Designing a minibinder against bacterial cytidine deaminase

The binder covered the N-terminal tail and first helix of a bacterial cytidine deaminase, along with a neighboring strand. All structures and binding effects described here were computed, and none has been checked by experiment.

Target sequence: MLINDKVLLQMANDARKNAYCPYSKFPVGAALLCSDGAVFTGVNVENAVNGLSICAERTAIFKAISEGHHDFVKLAVSCASDACRPCGACRQVIFEHAPEIEILMGNPDGSFVRTTIRDLLPEAFERPG

Starting binder, 63 residues: QSRAERLLRALVRAYRSGDEDEFDRLFDNNDDVSDAFYEMYKAAGARSLRETMEALARRLDRQ

Backbone model:
């Protein structure tokens, strides 16, 4: 028994209202569903030093890990773009922690495009062996 | 009782009995059920399905 795709995307959409994005002015929200039914939300938190900015997906993942959750089944991402996509760095972090995860890429109208992290990051970096 | 309330009580029964197929069927096929679930999630400050279902059950039991 798990929260469905519609509700998970709504959680991501509502979370993005808390984004700190004064530089891009592009709020992003994420909602990470764990196998035990827990949900962790995240938003982008930007920094004047671009390398210190953190995306919504990483905020959600790192929050979940810091609270002892490691088994992630679905990630919803919401922003103003159609099929809201994780950036390349976020795709690598998602792959590291959940290589089989489904991703819901939200549309502004509340619908979504479903994909997997493997489809978004084919030939992802993995350490040998 | 309303259709939404009847379906929410059925959702709580499926949750309590561990009937995953019935829970998923109710939740996925009824927008009024999933909308009410999410309103309870927000109102209760819940962090999980379990916390939300417990809060929803308490509300319905008072009615």
């Amino acid at each position: 028994m798990l929260i469905n795709d519609k509700v998970l995307l709504q959680m991501a959409n509502d979370a993005r209202k808390n984004a700190y994005c004064p530089y891009s002015k592009f709020p992003v929200g994420a909602a990470l569903l764990c196998s035990d039914g827990a949900v962790f939300t995240g938003v982008n938190v930007e920094n004047a030093v671009n390398g210190l900015s953190i995306c919504a997906e990483r905020t959600a993942i790192f929050k979940a890990i810091s609270e002892g959750h490691h088994d992630f089944v679905k990630l919803a991402v919401s922003c103003a773009s159609d099929a809201c996509r994780p950036c390349g760095a976020c795709r690598q972090v998602i792959f590291e922690h959940a290589p089989e995860i489904e991703i819901l890429m939200g549309n502004p109208d509340g619908s979504f495009v479903r994909t997997t992290i493997r489809d978004l990051l084919p030939e992802a970096f993995e350490r040998p062996g | 009782q309303s259709r939404a309330e009847r379906l929410l009580r059925a959702l709580v029964r499926a949750y309590r009995s561990g009937d995953e197929d019935e829970f998923d069927r109710l939740f996925d096929n009824n927008d009024d059920v999933s909308d009410a679930f999410y309103e309870m999630y927000k109102a209760a400050g819940a962090r999980s399905l379990r916390e939300t279902m417990e809060a929803l059950a308490r509300r319905l039991d008072r009615q």

The binder's second helix lay against the target's tail, Met1 to Asn4. Its third helix followed the target's helix from Lys6 to Asp14, and the loop beyond met the strand at Gly37 to Phe40. Each step was compared with the parent sequence, the best design up to that point.

1. With A4L+F27Y+S48N applied, predicted binding fell sharply. Binder Phe27 had rested on target Ile3, Asn4 and Val7, while Ser48 grazed the strand and Ala4 made no lasting contact. The variant could not be placed reliably, and the three edits could not be judged separately.

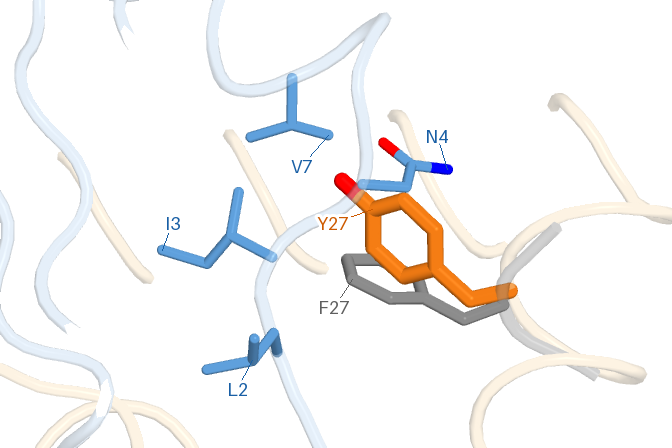
F27Y overlaid on the parent's pose near target Leu2, Ile3, Asn4 and Val7, with the old side chain gray, the new one orange and target residues blue. The close-ups each come from a single predicted structure, whose polar contacts are dashed; the text counts only contacts that most of the models share.

2. Applied alone, A4L was binding-neutral in the model and was not kept. Neither alanine nor leucine at this first-helix position engaged the target, which suggested that the previous loss came from the other edits.

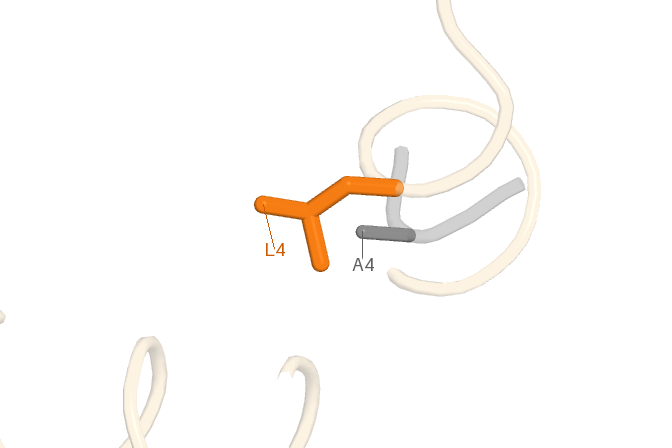
A4L, with no target residue close enough to be drawn.

3. The L49G variant's predicted affinity sank below the parent's. Binder Leu49 had packed on target Leu2 and Ile3 and made a backbone hydrogen bond with Gly37. Glycine only brushed these residues and lost the bond, probably loosening this end of the interface. Binder Tyr15 and Phe23 also switched from target Met1 to Leu2.

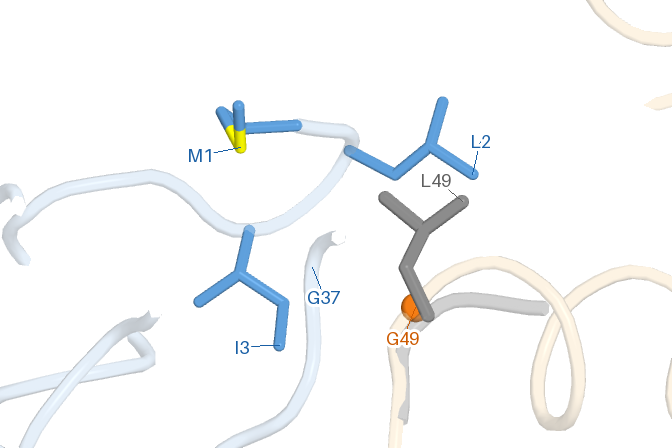
L49G beside target Met1, Leu2, Ile3 and Gly37.

4. F27L+Y38H+Y41R+S48T came out as a large predicted regression. Binder Tyr38 had lain across target Val7, Gln10, Met11 and Asp14, and Tyr41 on Met11. Making both positions more polar while shrinking Phe27 may have removed too much hydrophobic surface, but no dependable pose emerged to test that idea.

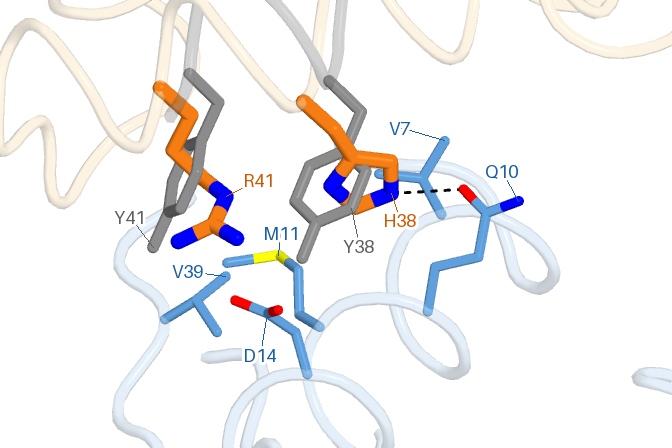
Y38H and Y41R with target Val7, Gln10, Met11, Asp14 and Val39.

5. Following Y41H, the target was predicted to be bound better, and this variant became the parent sequence. Histidine packed on target Met11 as tyrosine had, and binder Leu49 picked up Met1. The smaller ring may have seated more easily, though the contacts hardly explained the gain.

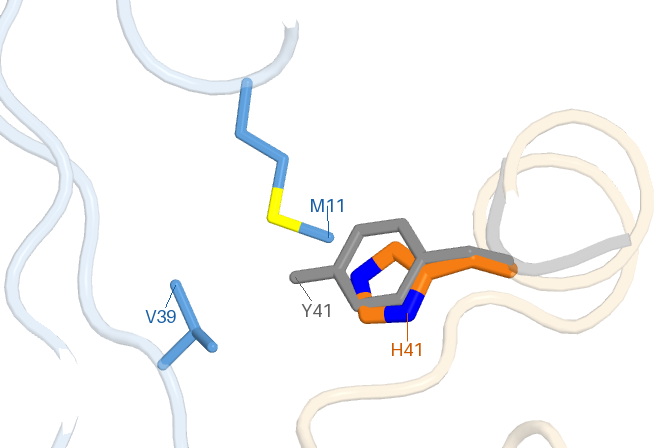
Y41H next to target Met11 and Val39.

6. When F23Y+H41W+L49I was applied, computed binding went down. Binder Trp41 reached beyond target Met11 to Ile3 and Val39, and Tyr23 added a hydrogen bond to the Leu2 backbone. Binder Ile49, however, gave up target Met1 and the backbone bond to Gly37. The added contacts did not make a better design, and no single edit could be blamed.

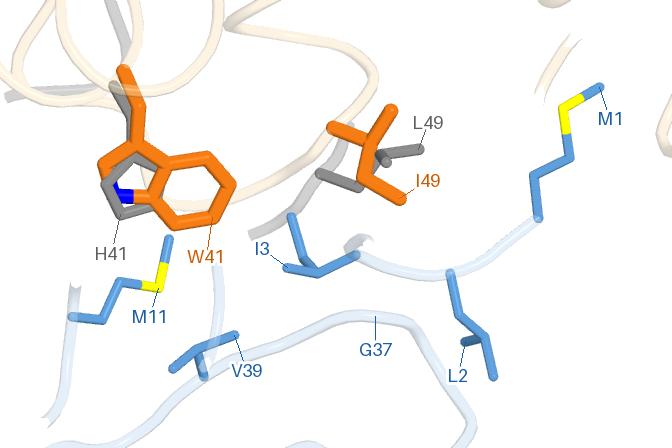
L49I and H41W among target Met1, Leu2, Ile3, Met11, Gly37 and Val39.

7. F23L+D28N+F37W strongly disfavored binding in the model. In the parent, binder Phe23 covered target Met1, Asp28 hydrogen-bonded to Asn4, and Phe37 sat on Ile3 and Val7. Tryptophan may have been too large for that hydrophobic patch, but the variant's placement was too uncertain to say.

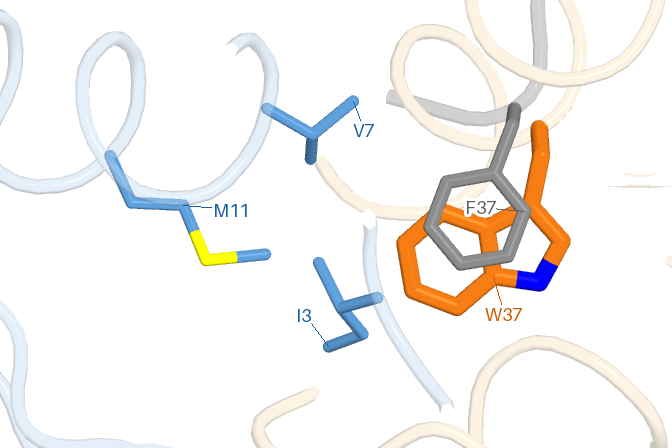
F37W near target Ile3, Val7 and Met11.

8. The modelled affinity of F27Y+D35R+F37Y+Y38W dropped far below the parent's, again without a trustworthy pose. All three binder aromatics that packed on target Val7 had grown, and Arg35 brought a positive charge to a position near target Lys6. Crowding, buried hydroxyls or repulsion could each have contributed.

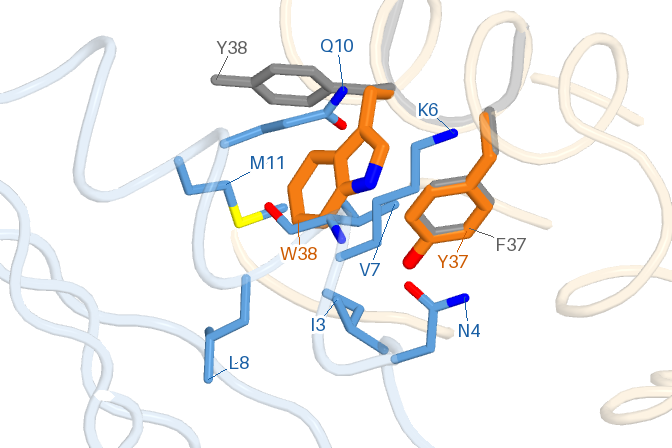
Y38W and F37Y overlaid on the parent's pose, with target Ile3, Asn4, Lys6, Val7, Leu8, Gln10 and Met11.

9. F23E on its own was a severe predicted setback, with no convincing docked arrangement. Binder Phe23 had packed on target Met1, and glutamate put a charge in that nonpolar setting. It may also have disturbed the packing of the binder's own helices.

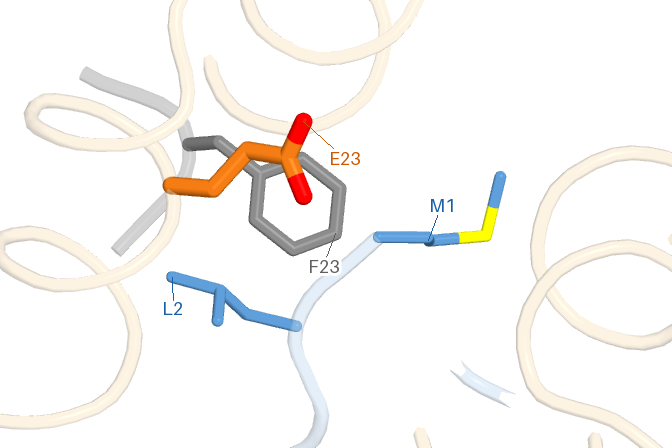
F23E beside target Met1 and Leu2.

10. After S34V+Y38V+S48T, the target was expected to be bound far better, and all three edits were carried forward. Binder Val34 packed on target Lys6, Val7 and Gln10, where serine had made only glancing contact, and Thr48 settled onto target Gly37 and Ala38. Binder Val38 stayed on Gln10 and Asp14 but lacked tyrosine's hydrogen bond and its reach to Val7 and Met11. Elsewhere, binder Asp24 gained a hydrogen bond to target Asn4, Phe37 moved from Ile3 to Met11, and Leu49 lost its backbone bond to Gly37. Compact, β-branched side chains plausibly let the surfaces fit more closely, although the credit belonged to the set.

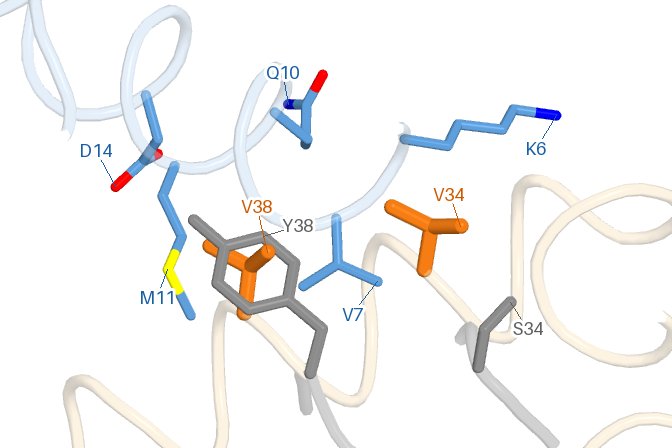
Y38V and S34V against target Lys6, Val7, Gln10, Met11 and Asp14.

11. With R25Y+F27Y+V34S+T48S, computed binding went steeply down, and the complex could not be modelled with confidence. Restoring the serines removed the side chains that had just packed on the target's helix and strand, while binder Arg25 had no stable contact to lose. F27Y was also present, so this was not a clean test of the reversions.

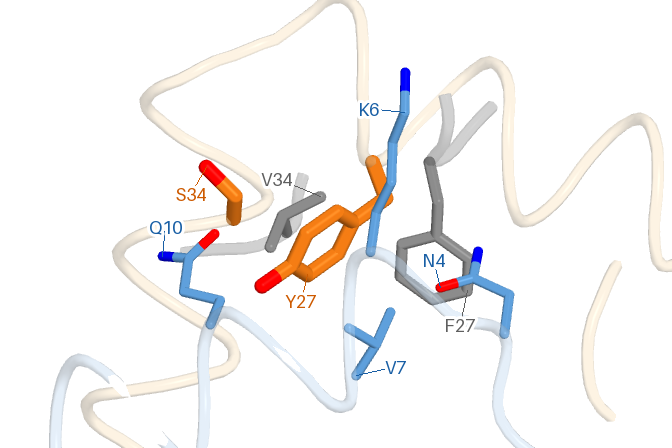
F27Y and V34S with target Asn4, Lys6, Val7 and Gln10.

12. F27Y alone heavily disfavored predicted binding. Binder Tyr27 kept target Val7 and made a backbone hydrogen bond to Lys6, but it no longer packed on Asn4, and binder Asp28 lost its hydrogen bond to that residue. The site apparently had little tolerance for an added hydroxyl, which may also have hurt steps 1, 8 and 11.

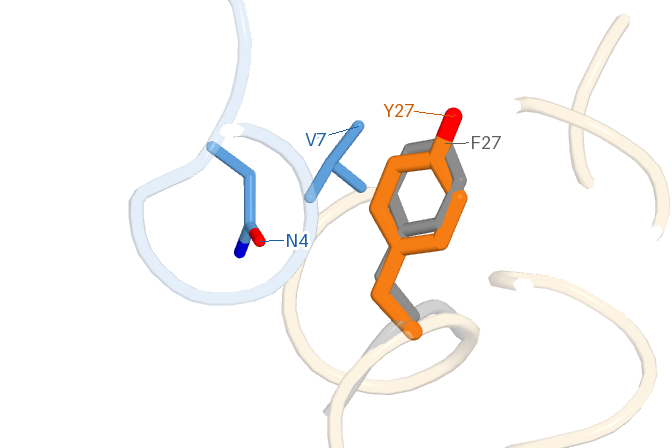
F27Y next to target Asn4 and Val7.

13. In the current background, the L49G variant's modelled affinity stayed level with the parent's, and the edit was not kept. The binder again lost its packing at position 49, and Tyr15 and Phe23 again traded target Met1 for Leu2. Unlike in step 3, the backbone bond to target Gly37 was already absent, so there was perhaps less to lose.

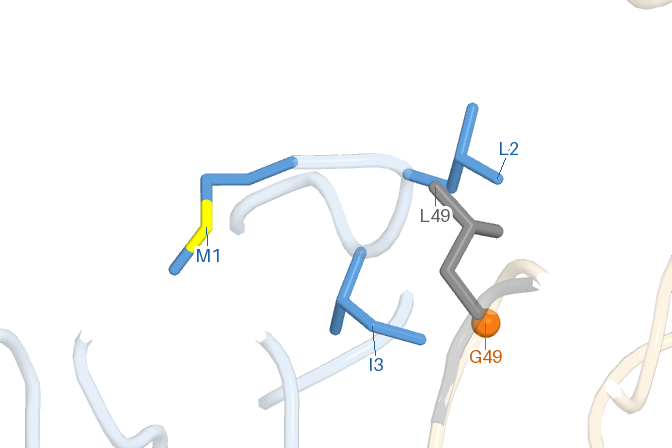
L49G near target Met1, Leu2 and Ile3.

14. F23I+D28N+D35I+L49G was a predicted improvement and became the parent sequence. Binder Asn28 preserved aspartate's hydrogen bonds to target Asn4 and Lys6, while Ile35 merely skimmed Gln10, as Asp35 had. Binder Ile23 and Gly49 made only slight contact with the target's tail, and Met1 was released. Tyr15 moved onto target Leu2, and Val38 took over Met11 from Phe37. Since L49G alone had been neutral, the gain probably involved the other edits, but the contacts did not show how.

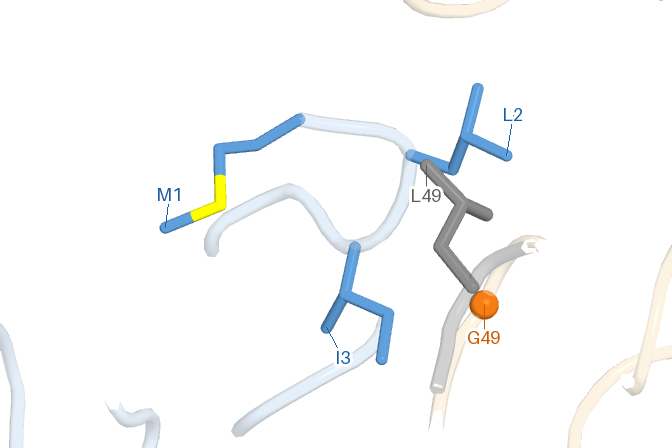
L49G with target Met1, Leu2 and Ile3.

15. Following D24N, the target was predicted to be bound about as well as before, so binder Asp24 stayed. Asparagine retained the hydrogen bond to target Asn4, suggesting that this position needed a polar partner more than a negative charge.

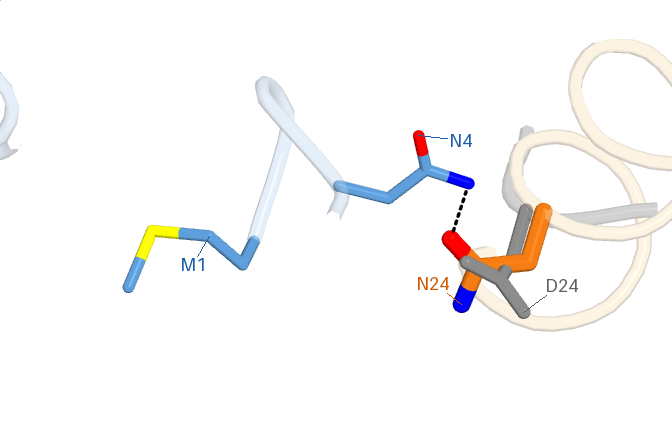
D24N beside target Met1 and Asn4.

16. With Y15W applied, computed binding stayed flat, and binder Tyr15 was retained. Both rings packed on target Leu2, and the larger indole found nothing further to hold.

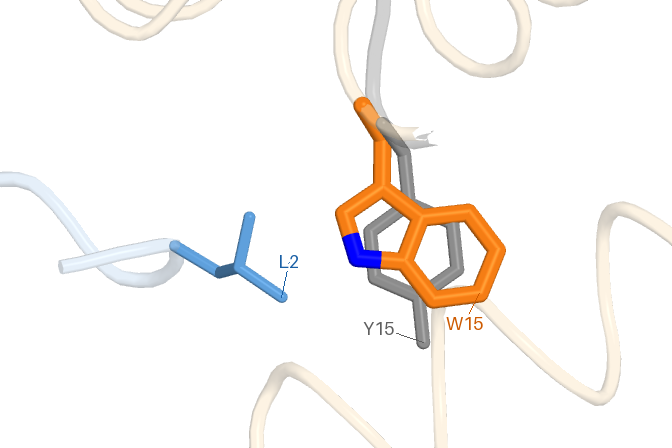
Y15W against target Leu2.

17. V38F strongly disfavored binding in the model and was dropped. Phenylalanine touched the same target residues as valine, Gln10, Met11 and Asp14. However, binder Lys42 stopped packing on Asp14, and Arg47 lost a hydrogen bond to the backbone of target Val39. The ring probably propped the surfaces apart, consistent with the gain in step 10, when tyrosine left this position.

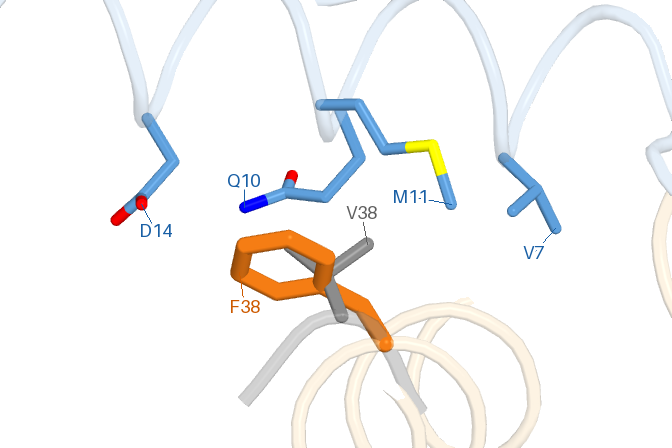
V38F with target Val7, Gln10, Met11 and Asp14.

The best design was the one from step 14, carrying F23I+D28N+S34V+D35I+Y38V+Y41H+S48T+L49G. It had a confidently modelled interface and was predicted to bind far better than the starting binder.

Final sequence: QSRAERLLRALVRAYRSGDEDEIDRLFNNNDDVVIAFVEMHKAAGARTGRETMEALARRLDRQ

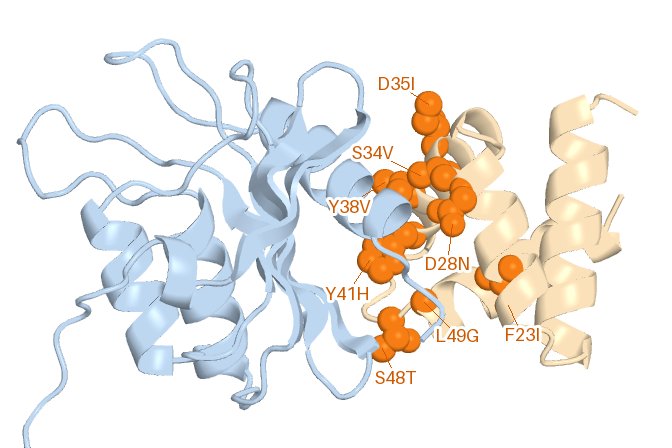
The final complex, with the target pale blue, the binder pale orange and the side chains that differ from the start as orange spheres.

The predictions favored a close, compact fit along the target's first helix. That meant phenylalanine at binder positions 27 and 37 over target Val7, valines at 34 and 38 along Lys6 to Asp14, and histidine at 41 on Met11. Around this core, the best model used aspartate or asparagine at binder positions 24 and 28 to hydrogen-bond with target Asn4, and salt bridges from binder Asp31, Lys42 and Arg47 to target Lys6, Asp14 and Glu67, respectively. Binder Arg47 and Thr48 also held the strand, while Tyr15 and Met53 covered target Leu2. Contact with target Met1, and the leucine at binder position 49, appeared dispensable once the rest was in place.

The clearest things to avoid, by these predictions, were tyrosine at binder position 27, glutamate at 23 and a bulky ring in place of Val38.